The target, a type II toxin-antitoxin system PemK/MazF family toxin from Eubacteriales: MVGKVYLSVVEYYDSKTKTTRKKGRPVLVVAGPRNNDYTVLPISTIKRREHLDSDYDIPIETNIRAGLALSEECFIRTHKQTTVHMGALIKQKGDMKNDYPDLYLTALQKMEEFQRHIMDDAL

The starting nanobody (VHH): QVQLVESGGGSVQAGGSLRLSCAASGVTDNIIYMGWFRQAPGKQREFVAAILGLSGRTYYADSVKGRFTITRDNAKNTMYLQMDSLKPEDTAVYYCNAMLYAGRFEYPSYWGQGTQVTVSS

The two are predicted to dock like this:
């Protein structure tokens, strides 16, 4: 699972219907398993350009996006790592580590750089 | 200006060893990674090994794990690939590669000229 892009089930609150709903989001798996959980980086379209982080949002080039079955302009959000249960990883969309190693290595470096910022802030 | 110069390629019998070097100039503390790719005739260029610029953590393609070791000497801005237990399928042109961060969504990539590695059975 590590190094692969998965469609992951996420829950969100739908304020129009006032219900909790589920949807699929692409994620890059970067670590695990640990107690049946994986550490992932979100792959997201970012509609509001002021929400882009020029240091930690990594654009996915068009040819790579096609190879990962991703249809819209999207970014690997290396500063927004999160945990998902293994059961939430429902479909493999591609293998970034093996097929796009330069992009994968860049994501790992920026995630590690962000971790250093967290430590600087915490100390 | 960034320049990458490989050396250390050559011919060796199967089971032998070679050590490749990549001297880098014009590179500072903006390295995302330095690494090695290889290309055999009629095949696509493939990843071999990399070392991350910040932590120095190393990554290897599955086909070379346990046989190849990547290191970097930051004082000399030189990267090395120690290749042990060489196999005929390791025969390729080996390229030094560096990816840098140049600001706001810019990740320029630099390549050396390539050095030939030939492994005879």
């Amino acid at each position: 699972m590590v190094g692969k892009v998965y469609l992951s089930v996420v829950e969100y609150y739908d304020s129009k219907t006032k219900t909790t709903r589920k949807k699929g989001r692409p994620v890059l798996v970067v670590a695990g398993p640990r107690n049946n959980d994986y550490t992932v980086l979100p792959i997201s379209t970012i509609k509001r350009r002021e929400h882009l982080d020029s240091d930690y949002d990594i654009p996915i080039e068009t040819n790579i996006r096609a190879g990962l079955a991703l249809s819209e302009e999207c970014f690997i959000r290396t500063h927004k790592q999160t945990t998902v249960h293994m059961g939430a990883l429902i479909k493999q969309k591609g293998d970034m580590k093996n097929d796009y190693p330069d992009l994968y290595l860049t994501a790992l470096q920026k995630m590690e750089e962000f971790q250093r910022h967290i430590m600087d802030d915490a100390l | 200006q960034v320049q990458l110069v490989e050396s250390g390629g050559g011919s060796v019998q199967a089971g032998g060893s070679l050590r490749l070097s990549c001297a880098a100039s014009g590179v500072t503390d903006n390295i995302i990674y330095m690494g090695w790719f290889r290309q055999a005739p009629g095949k696509q260029r493939e990843f071999v090994a990399a070392i991350l610029g910040l932590s120095g953590r190393t990554y290897y393609a599955d086909s070379v794990k346990g046989r190849f070791t990547i290191t970097r000497d930051n004082a000399k801005n030189t990267m090395y690939l120690q290749m042990d237990s060489l196999k005929p399928e390791d025969t390729a042109v080996y390229y030094c590669n560096a990816m840098l961060y140049a600001g706001r969504f810019e990740y320029p990539s630099y390549w050396g000229q390539g050095t030939q590695v030939t492994v005879s059975s």

The site had two parts. A target helix running from P101 to R116 met the binder's CDR1, CDR2, framework residues F37 and F47, and Y107 of CDR3. Beside it, the target's L52–D55 loop and strand residues D57, P59 and F75 formed a patch that received more of CDR3. Numbering is sequential along each chain and follows no antibody scheme.

All structures and outcomes here were computed by a structure prediction model, and none was tested experimentally. Each candidate was made from the best design so far, called the template.

## Candidate 1: F105→V

Replacing F105 in CDR3 with valine made the modelled interaction much weaker. The phenylalanine had rested against target L52, D53, S54, D57, P59 and F75, and with valine the binder could not be placed reliably. A short, branched side chain probably could not span that patch.

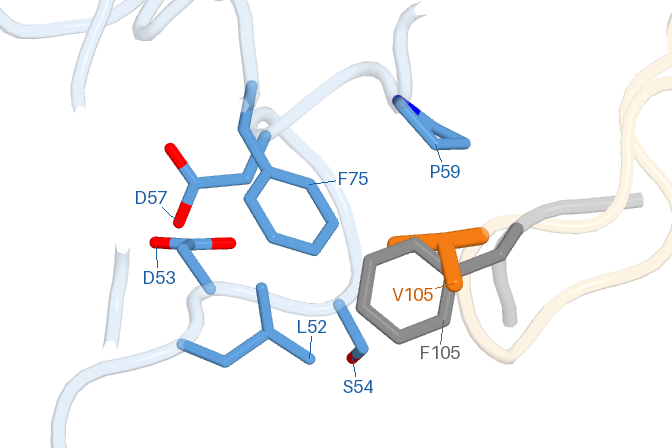
F105→V beside target L52, D53, S54, D57, P59 and F75, with the old side chain gray, the new one orange and target residues blue. Dashes in these pictures mark polar contacts in a single prediction; the description keeps to bonds found in a majority of the models.

## Candidate 2: Y33→R

With Y33→R in CDR1, the modelled interaction weakened sharply. The tyrosine had lain against target D102 and L105, and the candidate had no dependable pose. Arginine might seem a natural partner for D102, but it lacks the ring that probably suited the hydrophobic L105.

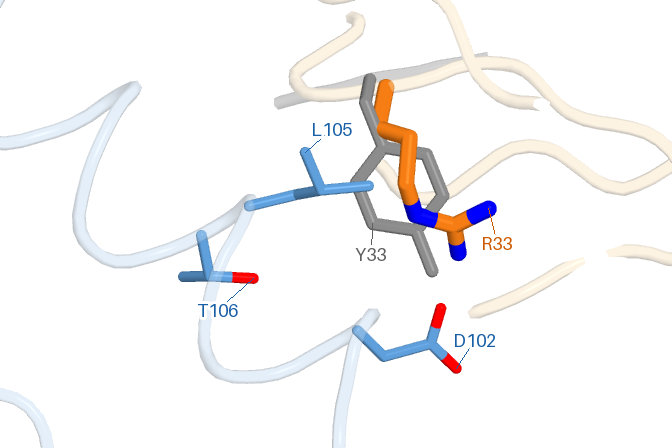
Y33→R with target D102, L105 and T106.

## Candidate 3: L52→I

The CDR2 replacement L52→I left the modelled interaction far weaker. The leucine had touched target Q109, while isoleucine gave no clear binding arrangement. The two are the same size, so the likely difficulty was shape: isoleucine branches closer to the backbone.

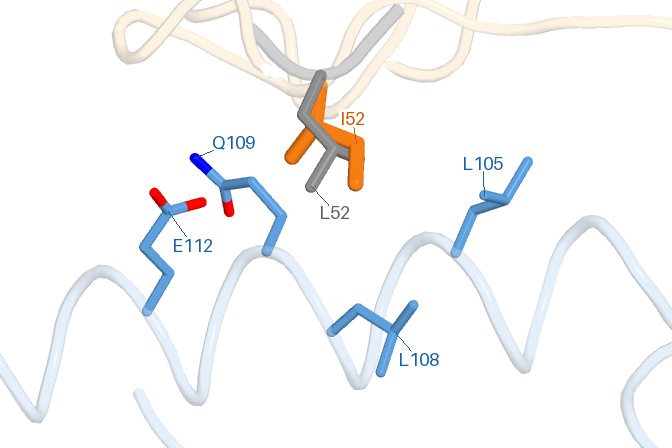
L52→I near target L105, L108, Q109 and E112.

## Candidate 4: R104→K

R104→K in CDR3 strengthened the modelled interaction, and this candidate became the template. Arginine had leaned on target S54, which lysine only grazed. Elsewhere, binder Y59 traded its contact with target L108 for one with K97. The positive charge was preserved, and these small shifts did not clearly explain the gain.

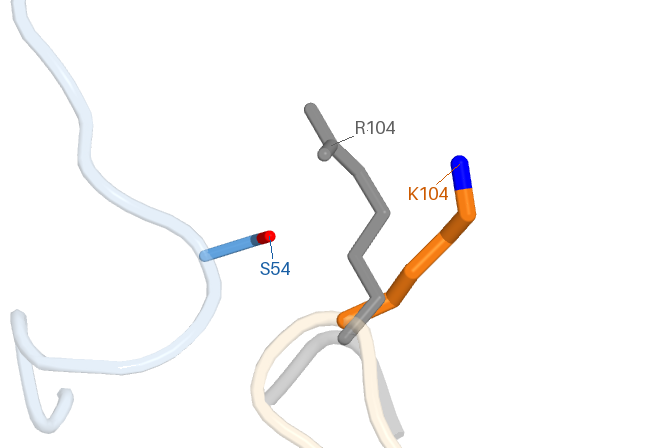
R104→K next to target S54.

## Candidate 5: I32→L

A much weaker modelled interaction followed I32→L in CDR1. The isoleucine had sat against T106 and Q109 on the target helix, and leucine left the binder's position uncertain. Moving the branch one carbon outward may have spoiled the fit or changed the shape of the loop.

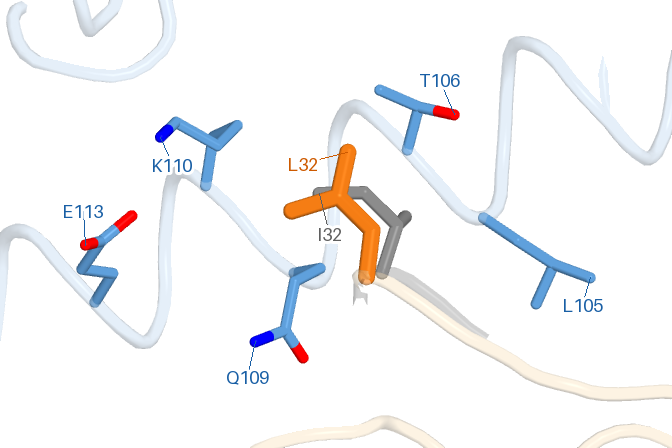
I32→L facing target L105, T106, Q109, K110 and E113.

## Candidate 6: L54→Q

L54→Q in CDR2 weakened the modelled interaction. The leucine had nestled against target E112, E113 and R116 while its backbone hydrogen-bonded to Q109. No trustworthy pose emerged with glutamine. Long charged side chains have nonpolar stems, which a leucine may cover better than a polar amide does.

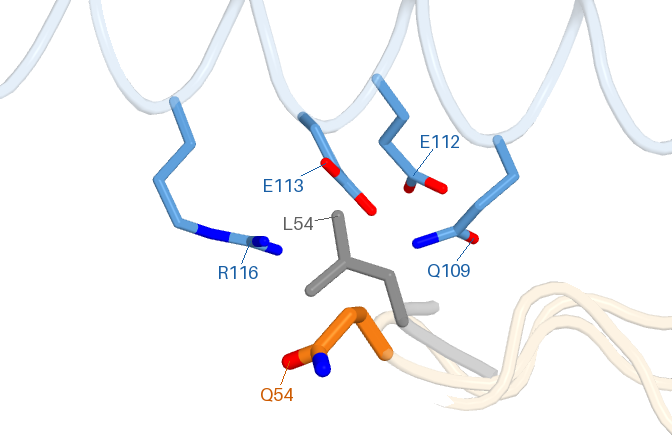
L54→Q among target Q109, E112, E113 and R116.

## Candidate 7: Y33→R

Y33→R was tried again, now on the template carrying K104, and the modelled interaction became far weaker. The ring that had met target D102 and L105 was gone, and the binder again found no settled position. The change in CDR3 had evidently not made arginine tolerable here.

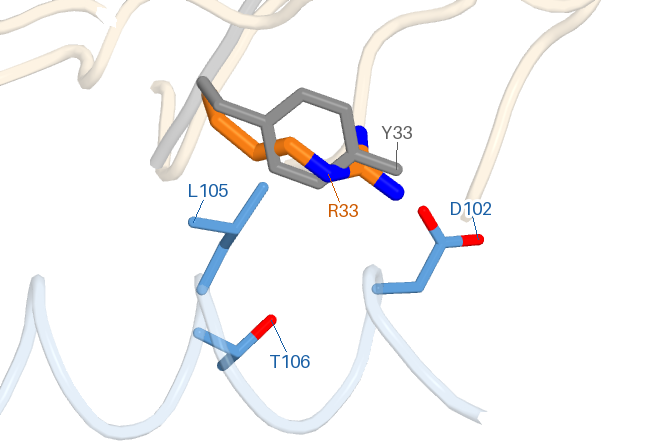
Y33→R alongside target D102, L105 and T106.

## Candidate 8: L54→Q/Y101→I

Together, L54→Q/Y101→I greatly weakened the modelled interaction. Binder Y101, in CDR3, had hydrogen-bonded to target D55 and the backbone of S54, bonds that an isoleucine side chain cannot make. The leucine covering target E112, E113 and R116 was also removed. The drop was larger than with L54→Q alone, suggesting an added cost from isoleucine, though the pose was too uncertain to show how.

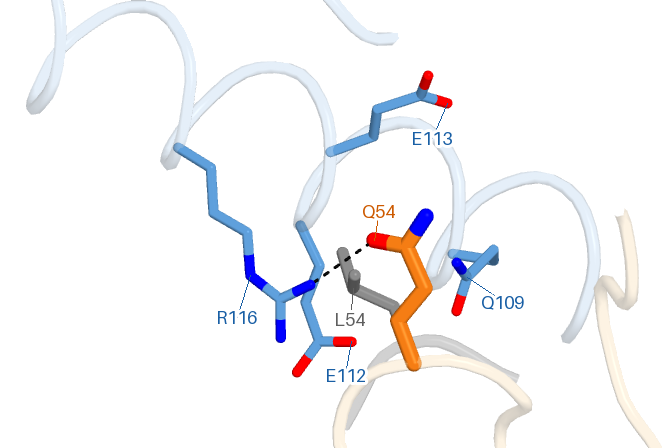
L54→Q, one of the paired replacements, with target Q109, E112, E113 and R116.

## Candidate 9: Y101→D

The modelled interaction became much stronger with Y101→D, which joined K104 in the template. The binder residue gave up its hydrogen bonds to target S54 and D55 and formed a salt bridge with K110 on the target helix. It also came near the like-charged target E113. The new attraction apparently outweighed both that repulsion and the lost loop contacts, a compensation that isoleucine could not have offered.

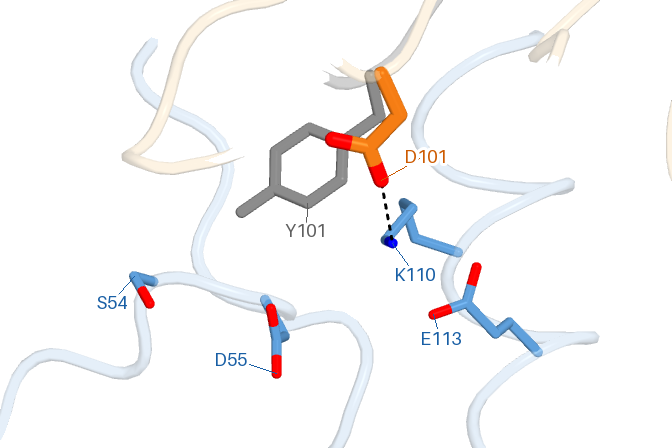
Y101→D with target S54, D55, K110 and E113.

## Candidate 10: I32→L

Repeated on the template carrying D101, I32→L weakened the modelled interaction severely. Isoleucine had still been touching target T106 and Q109, and leucine again produced no convincing pose. The new salt bridge did not appear to relax the shape requirement in CDR1.

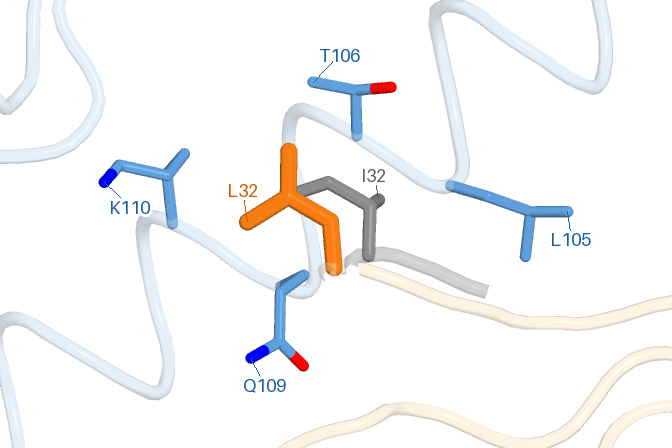
I32→L beside target L105, T106, Q109 and K110.

## Candidate 11: Y107→L

Y107→L in CDR3 gave a weaker modelled interaction. The tyrosine had reached both I58 on a target strand and T106 on the helix, whereas leucine only brushed them. Binder F105 also lost contact with target D57. The longer aromatic side chain seemed better able to bridge the two parts of the site.

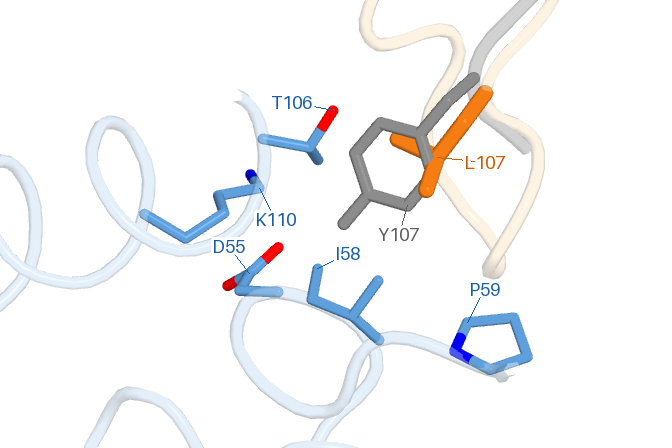
Y107→L near target D55, I58, P59, T106 and K110.

## Candidate 12: Y33→H

After Y33→H, the modelled interaction was far weaker. Histidine kept the contacts with target D102 and L105 and added a hydrogen bond to the D102 backbone. The backbone of binder G53 also bonded to target Q109, and binder M99 settled against D102. These contacts did not account for the loss, a reminder that extra hydrogen bonds need not improve a design.

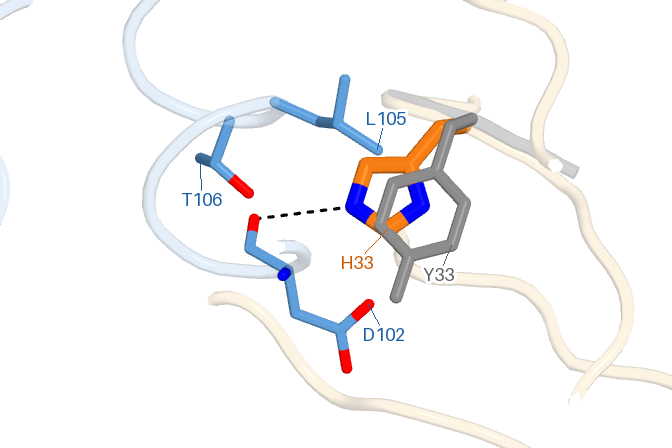
Y33→H with target D102, L105 and T106.

## Candidate 13: L54→A

The replacement L54→A weakened the modelled interaction by a wide margin. Alanine lost the leucine's packing against target E112, E113 and R116, and its backbone bonded to R116 instead of Q109. Hydrogen bonds from binder I31 to target Q109 and from binder Y59 to target K97 disappeared too. A new salt bridge between binder R57 and target E112 did not compensate, suggesting that leucine's bulk helped seat the surrounding loops.

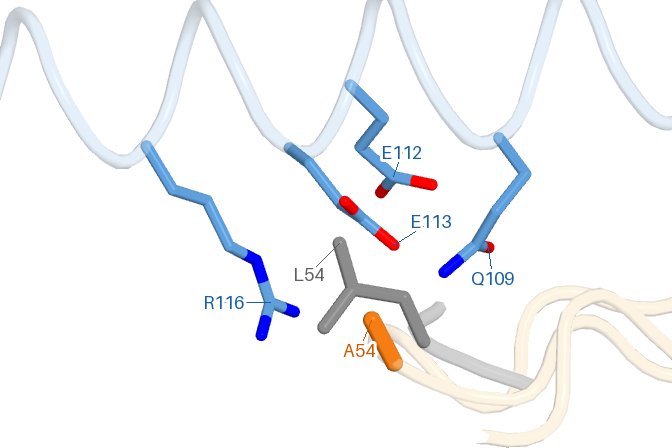
L54→A facing target Q109, E112, E113 and R116.

## Candidate 14: I32→L/Y33→F

Changing two CDR1 neighbors, I32→L/Y33→F, made the modelled interaction much weaker. The original pair had covered target D102, L105, T106 and Q109, and the new pair yielded no reliable placement. I32→L had already been very costly alone, so this candidate said little about the tyrosine's hydroxyl.

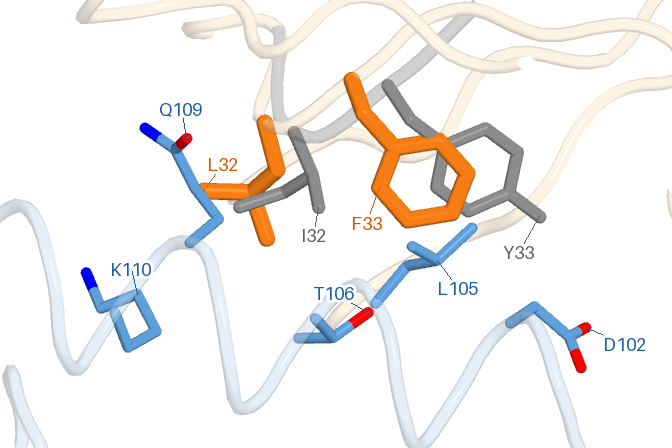
I32→L/Y33→F along target D102, L105, T106, Q109 and K110.

## Candidate 15: M99→Y

M99→Y in CDR3 produced a far weaker modelled interaction. Methionine had only skimmed target D102 and T106, while tyrosine pressed against D102. Target Q109 also gained a backbone hydrogen bond from binder G53 and packing from binder L54. The contacts offered no clear cause, although a bulky ring might have shielded the aspartate from water without balancing its charge.

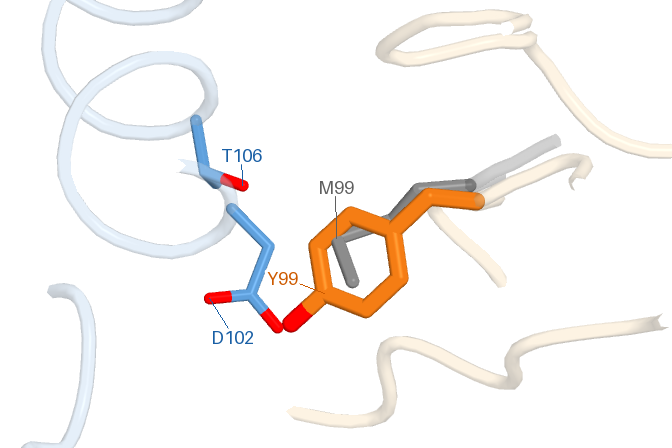
M99→Y next to target D102 and T106.

## Candidate 16: I32→W

With I32→W, the modelled interaction got much weaker. The isoleucine's contacts with target T106 and Q109 gave way to an ill-defined pose. Tryptophan may have been too large, but since leucine had also fared badly, the position seemed to prefer isoleucine's particular shape as well as its size.

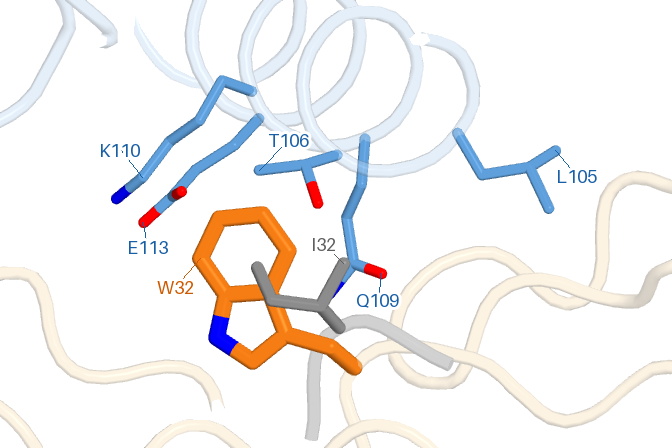
I32→W beside target L105, T106, Q109, K110 and E113.

## Candidate 17: M99→K/S109→K

The CDR3 pair M99→K/S109→K made the modelled interaction stronger, and both lysines entered the template. Methionine had hardly reached the target and serine had made no lasting contact, but each lysine lay against target D102 and formed a salt bridge with it. Binder K99 also hydrogen-bonded to target T106.

Further hydrogen bonds appeared from binder Y33 to target D102 and from the backbone of binder G53 to target Q109. Surrounding the aspartate with positive charge, which tyrosine at 99 had not supplied, plausibly explained the gain. Neither lysine was tried alone, so their separate contributions remained unknown.

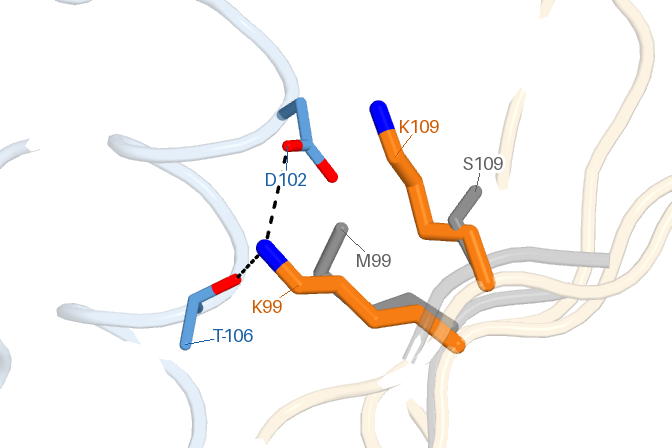
M99→K/S109→K with target D102 and T106.

## Candidate 18: Y33→V/Y107→L

Y33→V/Y107→L left the modelled interaction greatly weakened. Valine lost the hydrogen bond to target D102 and scarcely reached either D102 or L105, while leucine kept target I58 but lost T106. Binder G53, S55 and F105 lost their respective links to target Q109, E112 and P59, although binder Y59 gained contact with target P101. Removing both rings appeared to loosen the interface well beyond the replaced positions.

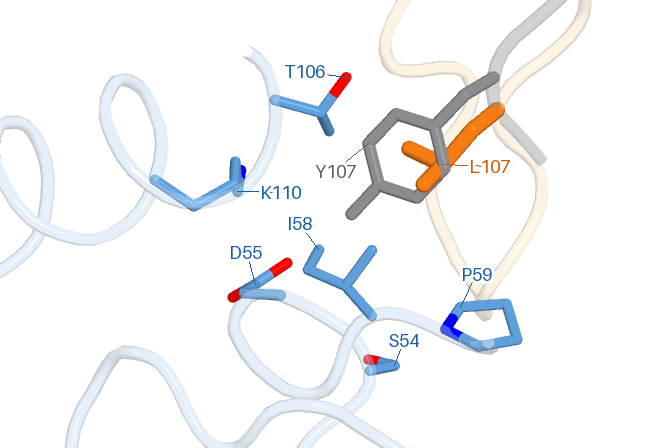
Y107→L, one of the paired replacements, with target S54, D55, I58, P59, T106 and K110.

## The resulting design

Candidate 17 was the best overall. It carried M99→K/Y101→D/R104→K/S109→K, all in CDR3, and had a confidently predicted interface with a much stronger modelled interaction than the starting nanobody.

Its sequence: QVQLVESGGGSVQAGGSLRLSCAASGVTDNIIYMGWFRQAPGKQREFVAAILGLSGRTYYADSVKGRFTITRDNAKNTMYLQMDSLKPEDTAVYYCNAKLDAGKFEYPKYWGQGTQVTVSS

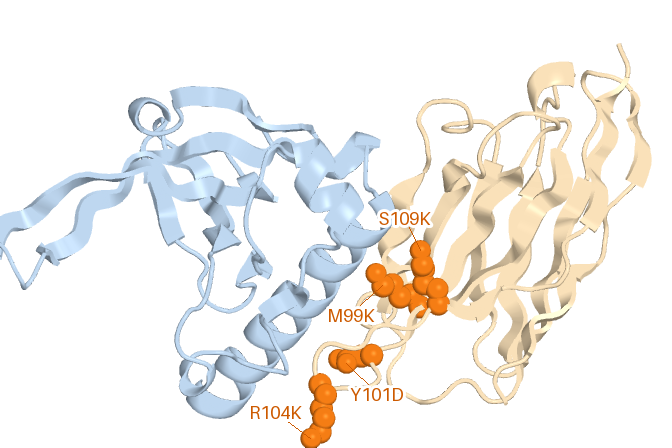
The whole final complex, with the target pale blue, the binder pale orange and side chains that differ from the start shown as orange spheres.

## What this target wants from a binder

The predictions favored CDR3 charges that complement the target helix: an aspartate at binder position 101 for target K110, and lysines at 99 and 109, taken as a pair, for target D102. Lysine was also preferred to arginine at binder position 104, for unclear reasons.

They also favored keeping the binder's aromatic side chains, with F105 on the loop and strand patch, Y107 between target I58 and T106, and Y33 over target D102 and L105. Along the helix, the preferred aliphatic residues in the binder were I32, L52 and L54. Binder F47, S55 and Y59 contributed contacts too, but were never varied.

The changes to avoid, by these predictions, were trading those aromatics for smaller side chains, putting arginine at 33 or tyrosine at 99, enlarging 32 to tryptophan, and making 54 small or polar. Even exchanging leucine and isoleucine at 32 or 52 was strongly disfavored, suggesting that these positions need a specific shape as well as a hydrophobic side chain.